A methionine lies on a strand of the target, a DUF424 domain-containing protein from Archaea, in a patch where leucines mix with charged side chains. We follow variants of an 80-residue minibinder against this surface. Every structure and binding effect here is a prediction, and nothing has been measured.

The target sequence is: MDEEPEGRIYMKVHRRGGDILLAACDEDIIDKRFREGIFRLHVKRDFYGGDLVAEDVFIRMLQQCTMANLSGKFVVELAIKEGYILEENVLYVEGVPHAQLLKL

The starting binder is: MTRLEELLEKDPELREIAKDLPELARRYEEAVEKGEPAEVVEDLIFEMMRIFRELSKVIYKKYGPDGLPQSLQVALIIFF

Computed backbone of the complex, before any changes:
Amino acid sequence: MDEEPEGRIYMKVHRRGGDILLAACDEDIIDKRFREGIFRLHVKRDFYGGDLVAEDVFIRMLQQCTMANLSGKFVVELAIKEGYILEENVLYVEGVPHAQLLKL
Amino acid sequence: MTRLEELLEKDPELREIAKDLPELARRYEEAVEKGEPAEVVEDLIFEMMRIFRELSKVIYKKYGPDGLPQSLQVALIIFF
Repeated sequence: MDEEPEGRIYMKVHRRGGDILLAACDEDIIDKRFREGIFRLHVKRDFYGGDLVAEDVFIRMLQQCTMANLSGKFVVELAIKEGYILEENVLYVEGVPHAQLLKL
Repeated sequence: MTRLEELLEKDPELREIAKDLPELARRYEEAVEKGEPAEVVEDLIFEMMRIFRELSKVIYKKYGPDGLPQSLQVALIIFF
């Protein structure tokens, strides 16, 4: 098998009123906890663990969301590439990148 | 020290907007640790996100955009 399966991103959409919160993370870090100094990152399945989706589905939801909570190298780098996250605004916890997007 | 922490130290309006964040963050961590229902966790997240949105609006208006994304990113990670 020379190609990776599609659907390498866990993604869950949380809705409340007019707000759409996109929670997305890399497949391989779901359920893990990371801690560095005062920073804690828990990649909780109840928050991130919706559908396992491909890049194009994730990017479409990034376009539509009002807020996003992104954990992992793959999702964060993709969000940077698409222009939603500045690299300088990424926090690393045990080497795991985390970023949040808040559309004003 | 983060940009947000610096601004909170010097700006009483920002401190007032952010006053409930420590308690909300504590309740969020407790809810996650206890395995509470997703809806409870989501409610806490959305309450904190509303406060961050209000902070962002005031910071942008008073201090411009330069520190805003980094300040929000650090604050959100501290509380999650």

Each variant is compared with the parent sequence, meaning the best design so far. Substitutions always belong to the binder.

## Variant 1: position 42

We begin with p.Glu42Asn, replacing a helix 3 glutamate that hydrogen-bonds to target His14. The substitution is predicted to strengthen binding greatly, and it enters the parent sequence. The binder shifts: Asn42 meets target His14 and Phe47 and hydrogen-bonds to the Asp46 backbone, while binder Met49 gains target Leu21 and Asn69. A short, neutral amide probably suits the vicinity of Asp46 better than another acid.

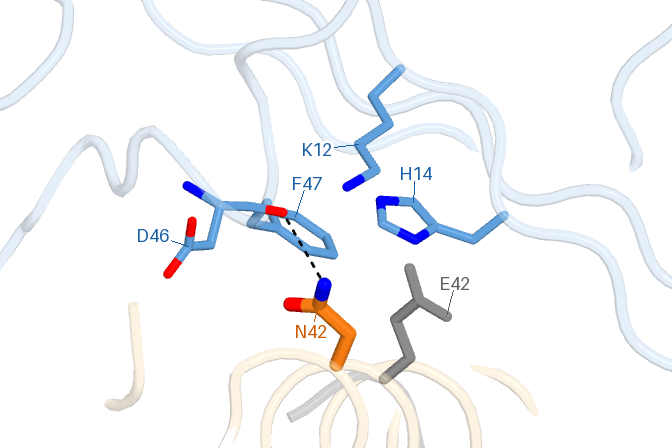
Here is p.Glu42Asn, old side chain gray and new orange, with target His14, Asp46 and Phe47 in blue. Here and below, any dashes link polar atoms that lie close in one sampled model; the discussion ignores those that don't recur across predictions.

## Variant 2: position 53

Further along helix 3, p.Arg53Ala removes a salt bridge to target Asp19 and a hydrogen bond to the target's Lys103 backbone. This variant is predicted to bind more weakly. Alanine only grazes target Met67 and Leu102, and the missing polar bonds are the likely cost.

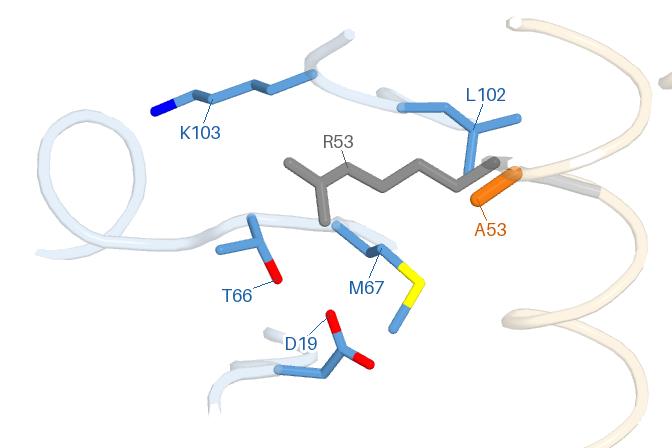
We see p.Arg53Ala with target Asp19, Met67, Leu102 and Lys103.

## Variant 3: positions 43 and 53

Next, p.Asp43Gln and p.Arg53Leu replace the salt-bridge partners of target Arg16 and Asp19, respectively. Together they are predicted to weaken binding. Gln43 still touches Arg16, and Leu53 rests against target Met67 and Leu102, but such contact apparently cannot replace paired charges.

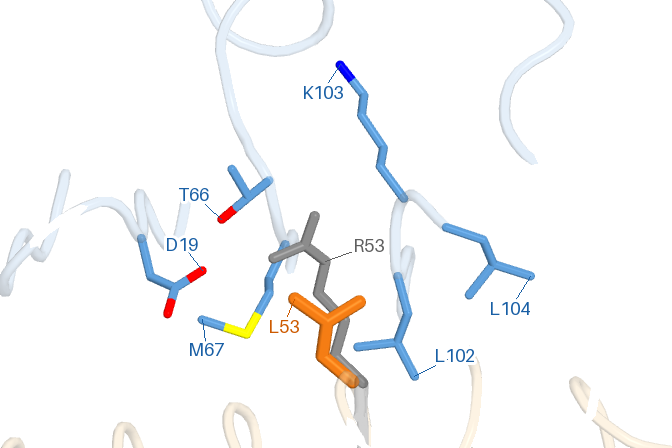
Target Asp19, Met67 and Leu102 are drawn around p.Arg53Leu.

## Variant 4: position 74

In helix 4, p.Val74Glu replaces a valine that leans on target Leu91. The variant is predicted to bind more tightly and becomes the parent sequence. Glu74 keeps Leu91 and adds target Phe39, perhaps because its longer side chain reaches farther.

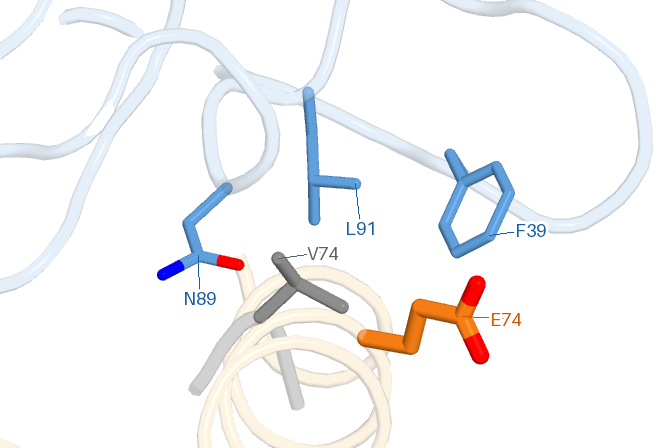
This view shows p.Val74Glu with target Phe39, Asn89 and Leu91.

## Variant 5: position 49

Now p.Met49Ile changes a helix 3 residue nestled against target Leu21, Asn69 and Met67, our opening methionine. Binding is predicted to weaken sharply. No reliable bound arrangement emerges, so we can only suspect that branched isoleucine lacks methionine's flexible reach.

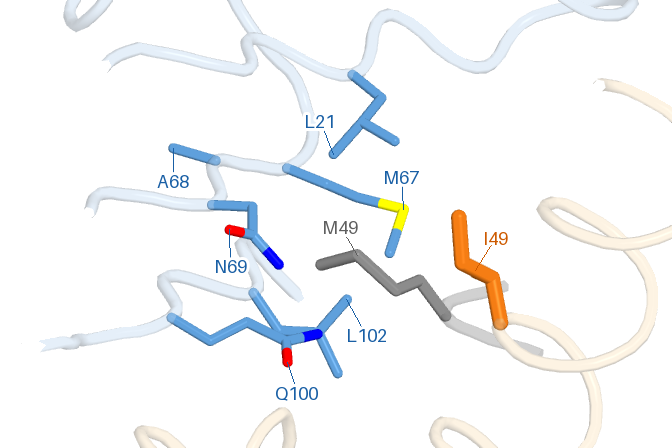
Here p.Met49Ile appears with target Leu21, Met67 and Asn69.

## Variant 6: positions 45 and 46

Consider p.Ile45Trp with p.Phe46Gln. The isoleucine touches target Phe47, while the phenylalanine spreads across target His14, Arg16, Leu21 and Met67. This pair is predicted to bind far more weakly, and the binder cannot be placed with confidence. Crowding at 45, loss of the ring at 46, or both could be responsible.

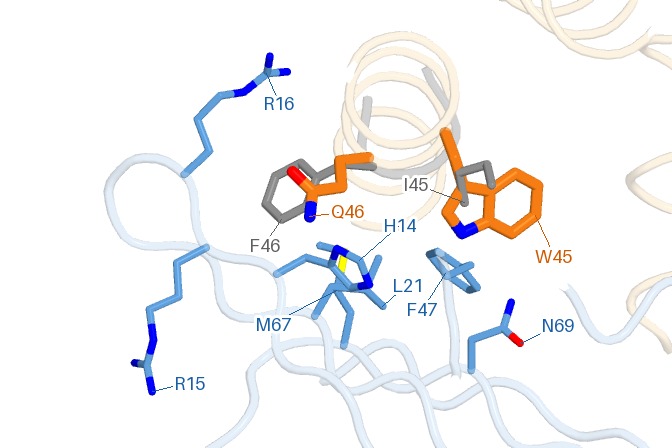
Laid onto the parent's pose, p.Ile45Trp and p.Phe46Gln appear with target His14, Leu21, Phe47 and Met67.

## Variant 7: positions 32 and 57

With p.Val32Lys and p.Lys57Asp, we change a helix 2 valine that brushes target Lys44 and a helix 3 lysine lying against target Leu104. Much weaker binding is predicted. There is no trustworthy complex to inspect, though repulsion between the new lysine and target Lys44 is one possibility.

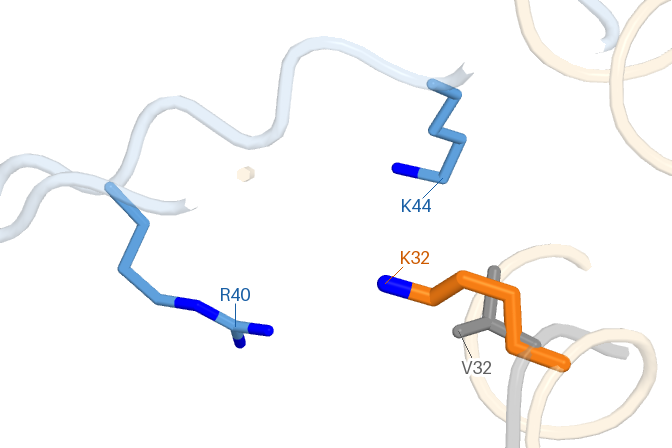
Overlaid on the parent's pose, p.Val32Lys is shown with target Arg40 and Lys44.

## Variant 8: position 46

On its own, p.Phe46Leu replaces the ring spanning target His14 through Arg16, Asp19, Leu21 and Met67. It is predicted to weaken binding. Of those partners, leucine retains only Arg16 and Leu21, suggesting that the ring's breadth matters as well as its hydrophobicity.

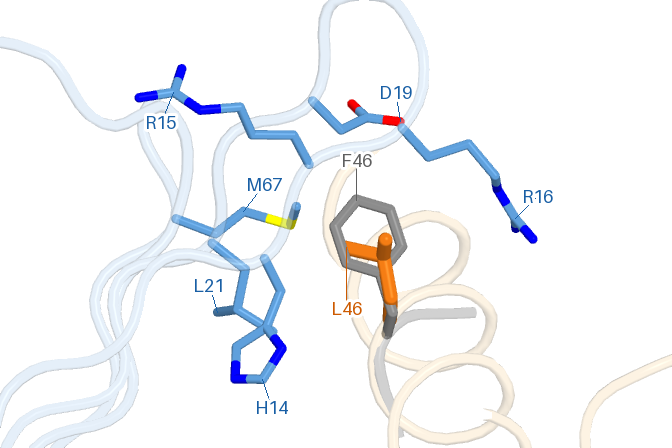
Target His14, Arg16, Leu21 and Met67 frame p.Phe46Leu.

## Variant 9: positions 42 and 47

Here p.Asn42Asp alters the amide bonded to the target's Asp46 backbone, and p.Glu47Phe replaces a salt-bridge partner of target Arg16. The variant is predicted to bind much more weakly, with no dependable placement. An acid near Asp46 may be unwelcome, as variant 1 suggests, but losing the salt bridge could matter too.

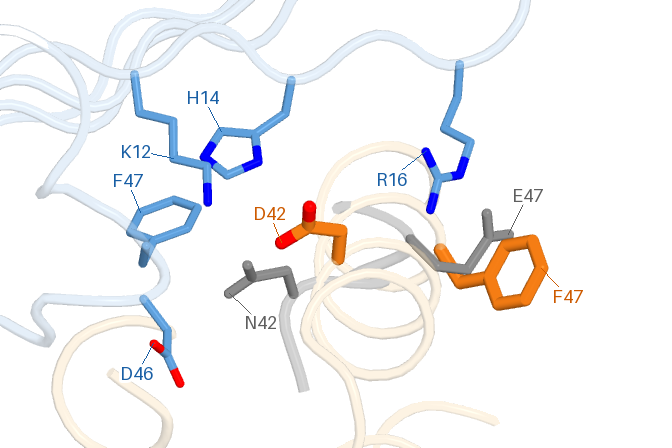
We see p.Asn42Asp and p.Glu47Phe with target His14, Arg16 and Asp46.

## Variant 10: positions 42 and 77

That same asparagine changes in p.Asn42Arg, alongside p.Ile77Trp at a loop residue touching target Phe39, Leu91 and His98. The prediction is a large weakening of binding. The binder shifts, leaving Arg42 with only target His14 and Trp77 with only Phe39. Either bulky newcomer might displace it.

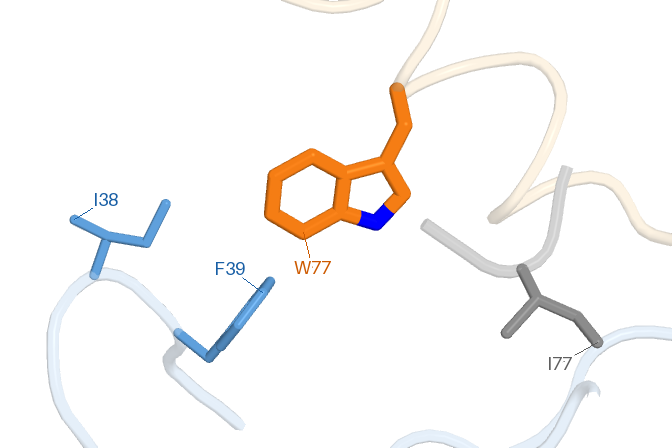
With the parent laid onto the new pose, p.Ile77Trp appears beside target Ile38 and Phe39.

## Variant 11: positions 72 and 77

Now take p.Leu72Met and p.Ile77Gly. The helix 4 leucine has no lasting target contact, while the isoleucine touches target Phe39, Leu91 and His98. This variant is predicted to bind far more tightly, and both substitutions join the parent sequence. Met72 just skims target Leu102 and Gly77 has no stable partner, so their own contacts explain little. Elsewhere, binder Phe52 gains target Gln100 and Leu102, and binder Arg53 bonds to the target's Thr66 backbone. The benefit may be indirect, and neither substitution can be credited alone.

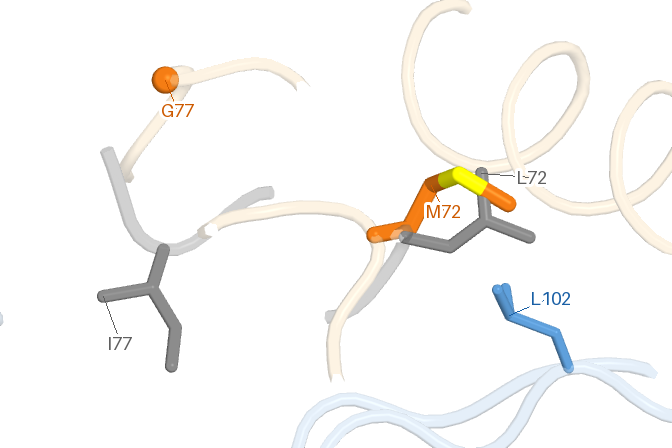
Target Leu102 accompanies p.Leu72Met and p.Ile77Gly, with the earlier binder laid onto the new pose.

## Variant 12: positions 46 and 80

The pair p.Phe46Trp and p.Phe80Thr changes the ring beside target Met67 and a terminal residue lightly contacting target His42, Asn69 and Gln100. It is predicted to weaken binding greatly. Trp46 keeps the same partners, Thr80 holds none, and binder Asn42 loses target His14. The larger ring may disturb its neighbours, or the terminal ring may be missed.

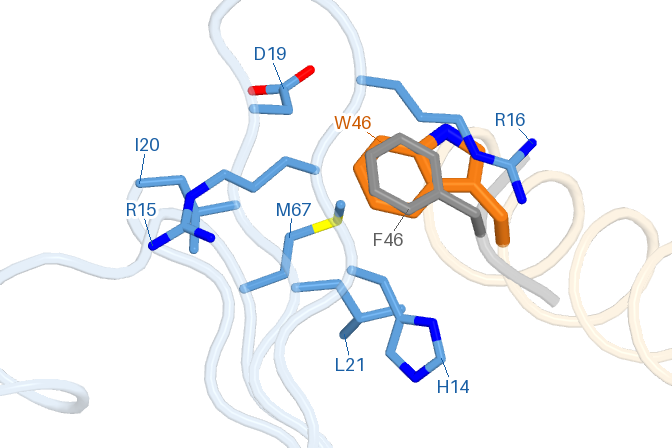
This view shows p.Phe46Trp with target His14, Arg16, Leu21 and Met67.

## Variant 13: position 79

In the binder's tail, p.Phe79Asp replaces a ring resting on target Ile38 and Phe39. Weaker binding is predicted. Asp79 instead meets target Arg40, which loses its salt bridge to binder Glu29. A small acid probably covers those nonpolar residues poorly.

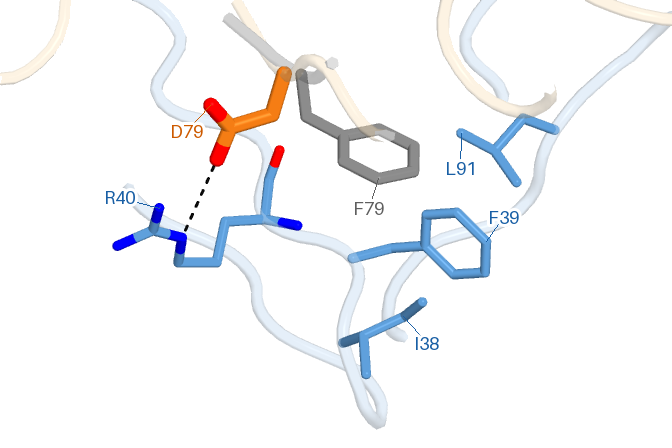
Here p.Phe79Asp appears with target Ile38, Phe39 and Arg40.

## Variant 14: positions 50 and 79

Next, p.Arg50Lys changes a helix 3 neighbour of target Asp19, while p.Phe79Ile replaces the ring on target Ile38 and Phe39. The variant is predicted to bind more weakly. Lys50 makes only glancing contact. Ile79 loses Ile38 but adds target Leu41, His98 and a backbone hydrogen bond with Arg40, so the contacts offer no clear explanation.

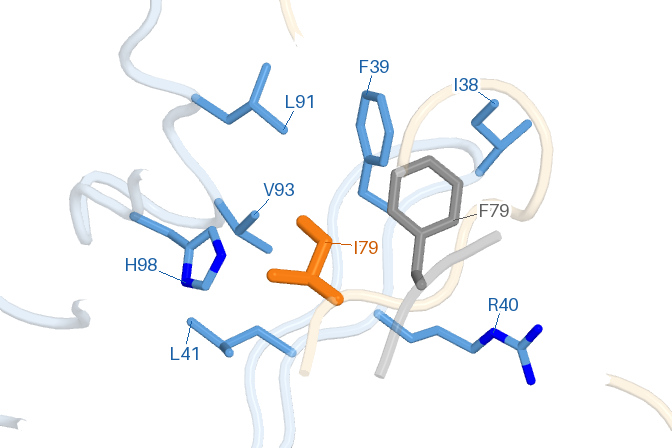
Target Ile38, Phe39, Arg40, Leu41 and His98 are drawn with p.Phe79Ile.

## Variant 15: position 71

Just before helix 4, p.Ser71Val replaces a loop serine touching target Leu91. This is predicted to weaken binding substantially. Valine finds no consistent partner, and binder Glu29, Phe52 and Arg53 lose interactions, although other contacts form. Perhaps the loop accommodates branching poorly.

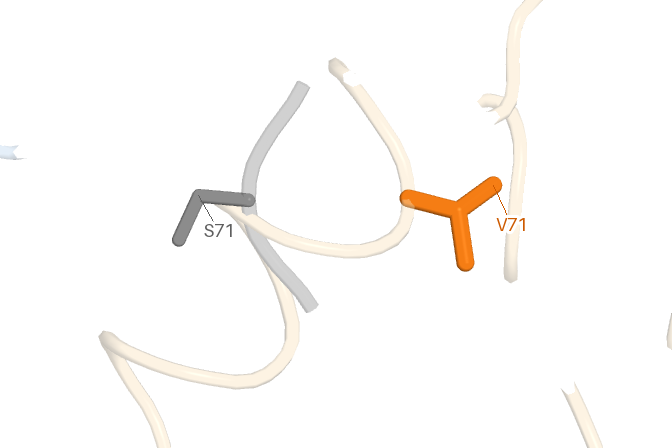
We see p.Ser71Val with the parent laid onto the new pose and no target residue near enough to draw.

## Variant 16: position 50

Now p.Arg50Lys comes alone, replacing the arginine against target Asp19. Predicted binding is essentially unchanged, and the parent sequence stays. Lysine keeps the positive charge and touches target Asp19 and Met67. That points to p.Phe79Ile as the likely liability in variant 14.

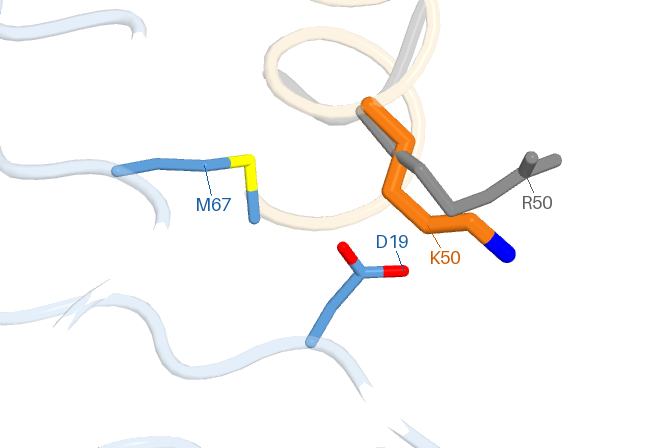
Target Asp19 and Met67 accompany p.Arg50Lys.

## Variant 17: positions 45 and 53

Here p.Ile45Met changes the residue against target Phe47, and p.Arg53Phe replaces the arginine bonded to target Asp19 and the Thr66 and Lys103 backbones. The pair is predicted to bind far more weakly. Met45 keeps Phe47, while Phe53 lies against target Met67, Leu102 and Lys103. Losing arginine's polar bonds plausibly contributes, as with alanine, though Met45 may share the cost.

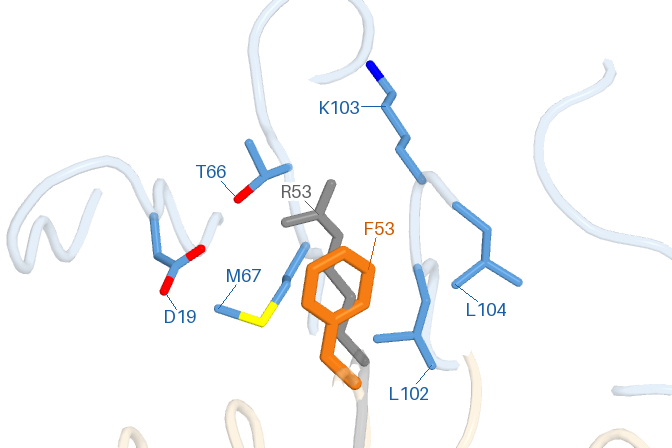
This view shows p.Arg53Phe with target Asp19, Thr66, Met67 and Lys103.

## What the predictions favor

The best design is variant 11, carrying p.Glu42Asn, p.Leu72Met, p.Val74Glu and p.Ile77Gly. It is predicted to bind far more tightly than the start.

Its sequence is: MTRLEELLEKDPELREIAKDLPELARRYEEAVEKGEPAEVVNDLIFEMMRIFRELSKVIYKKYGPDGLPQSMQEALGIFF

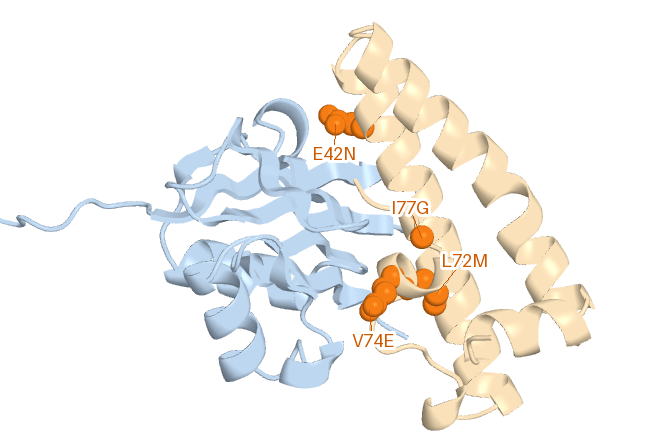
The final complex shows the target in pale blue and the binder in pale orange, with side chains that differ from the start as orange spheres.

Binder helix 3 carries much of the modelled interface. There, the predictions favor a neutral amide at 42, phenylalanine at 46 and flexible methionine at 49 over target Leu21 and Met67, and arginine at 53 to engage target Asp19 and nearby backbone. Acids at 43 and 47 pair with target Arg16, although neither is tested alone, and position 50 accepts arginine or lysine.

Toward the binder's tail, they favor serine at 71, glutamate at 74, phenylalanine at 79, and methionine at 72 together with glycine at 77. They argue against charge at 42, resizing the side chain at 46, branching near the backbone at 49 or 71, and trading the polar bonds of Arg53 for nonpolar contact.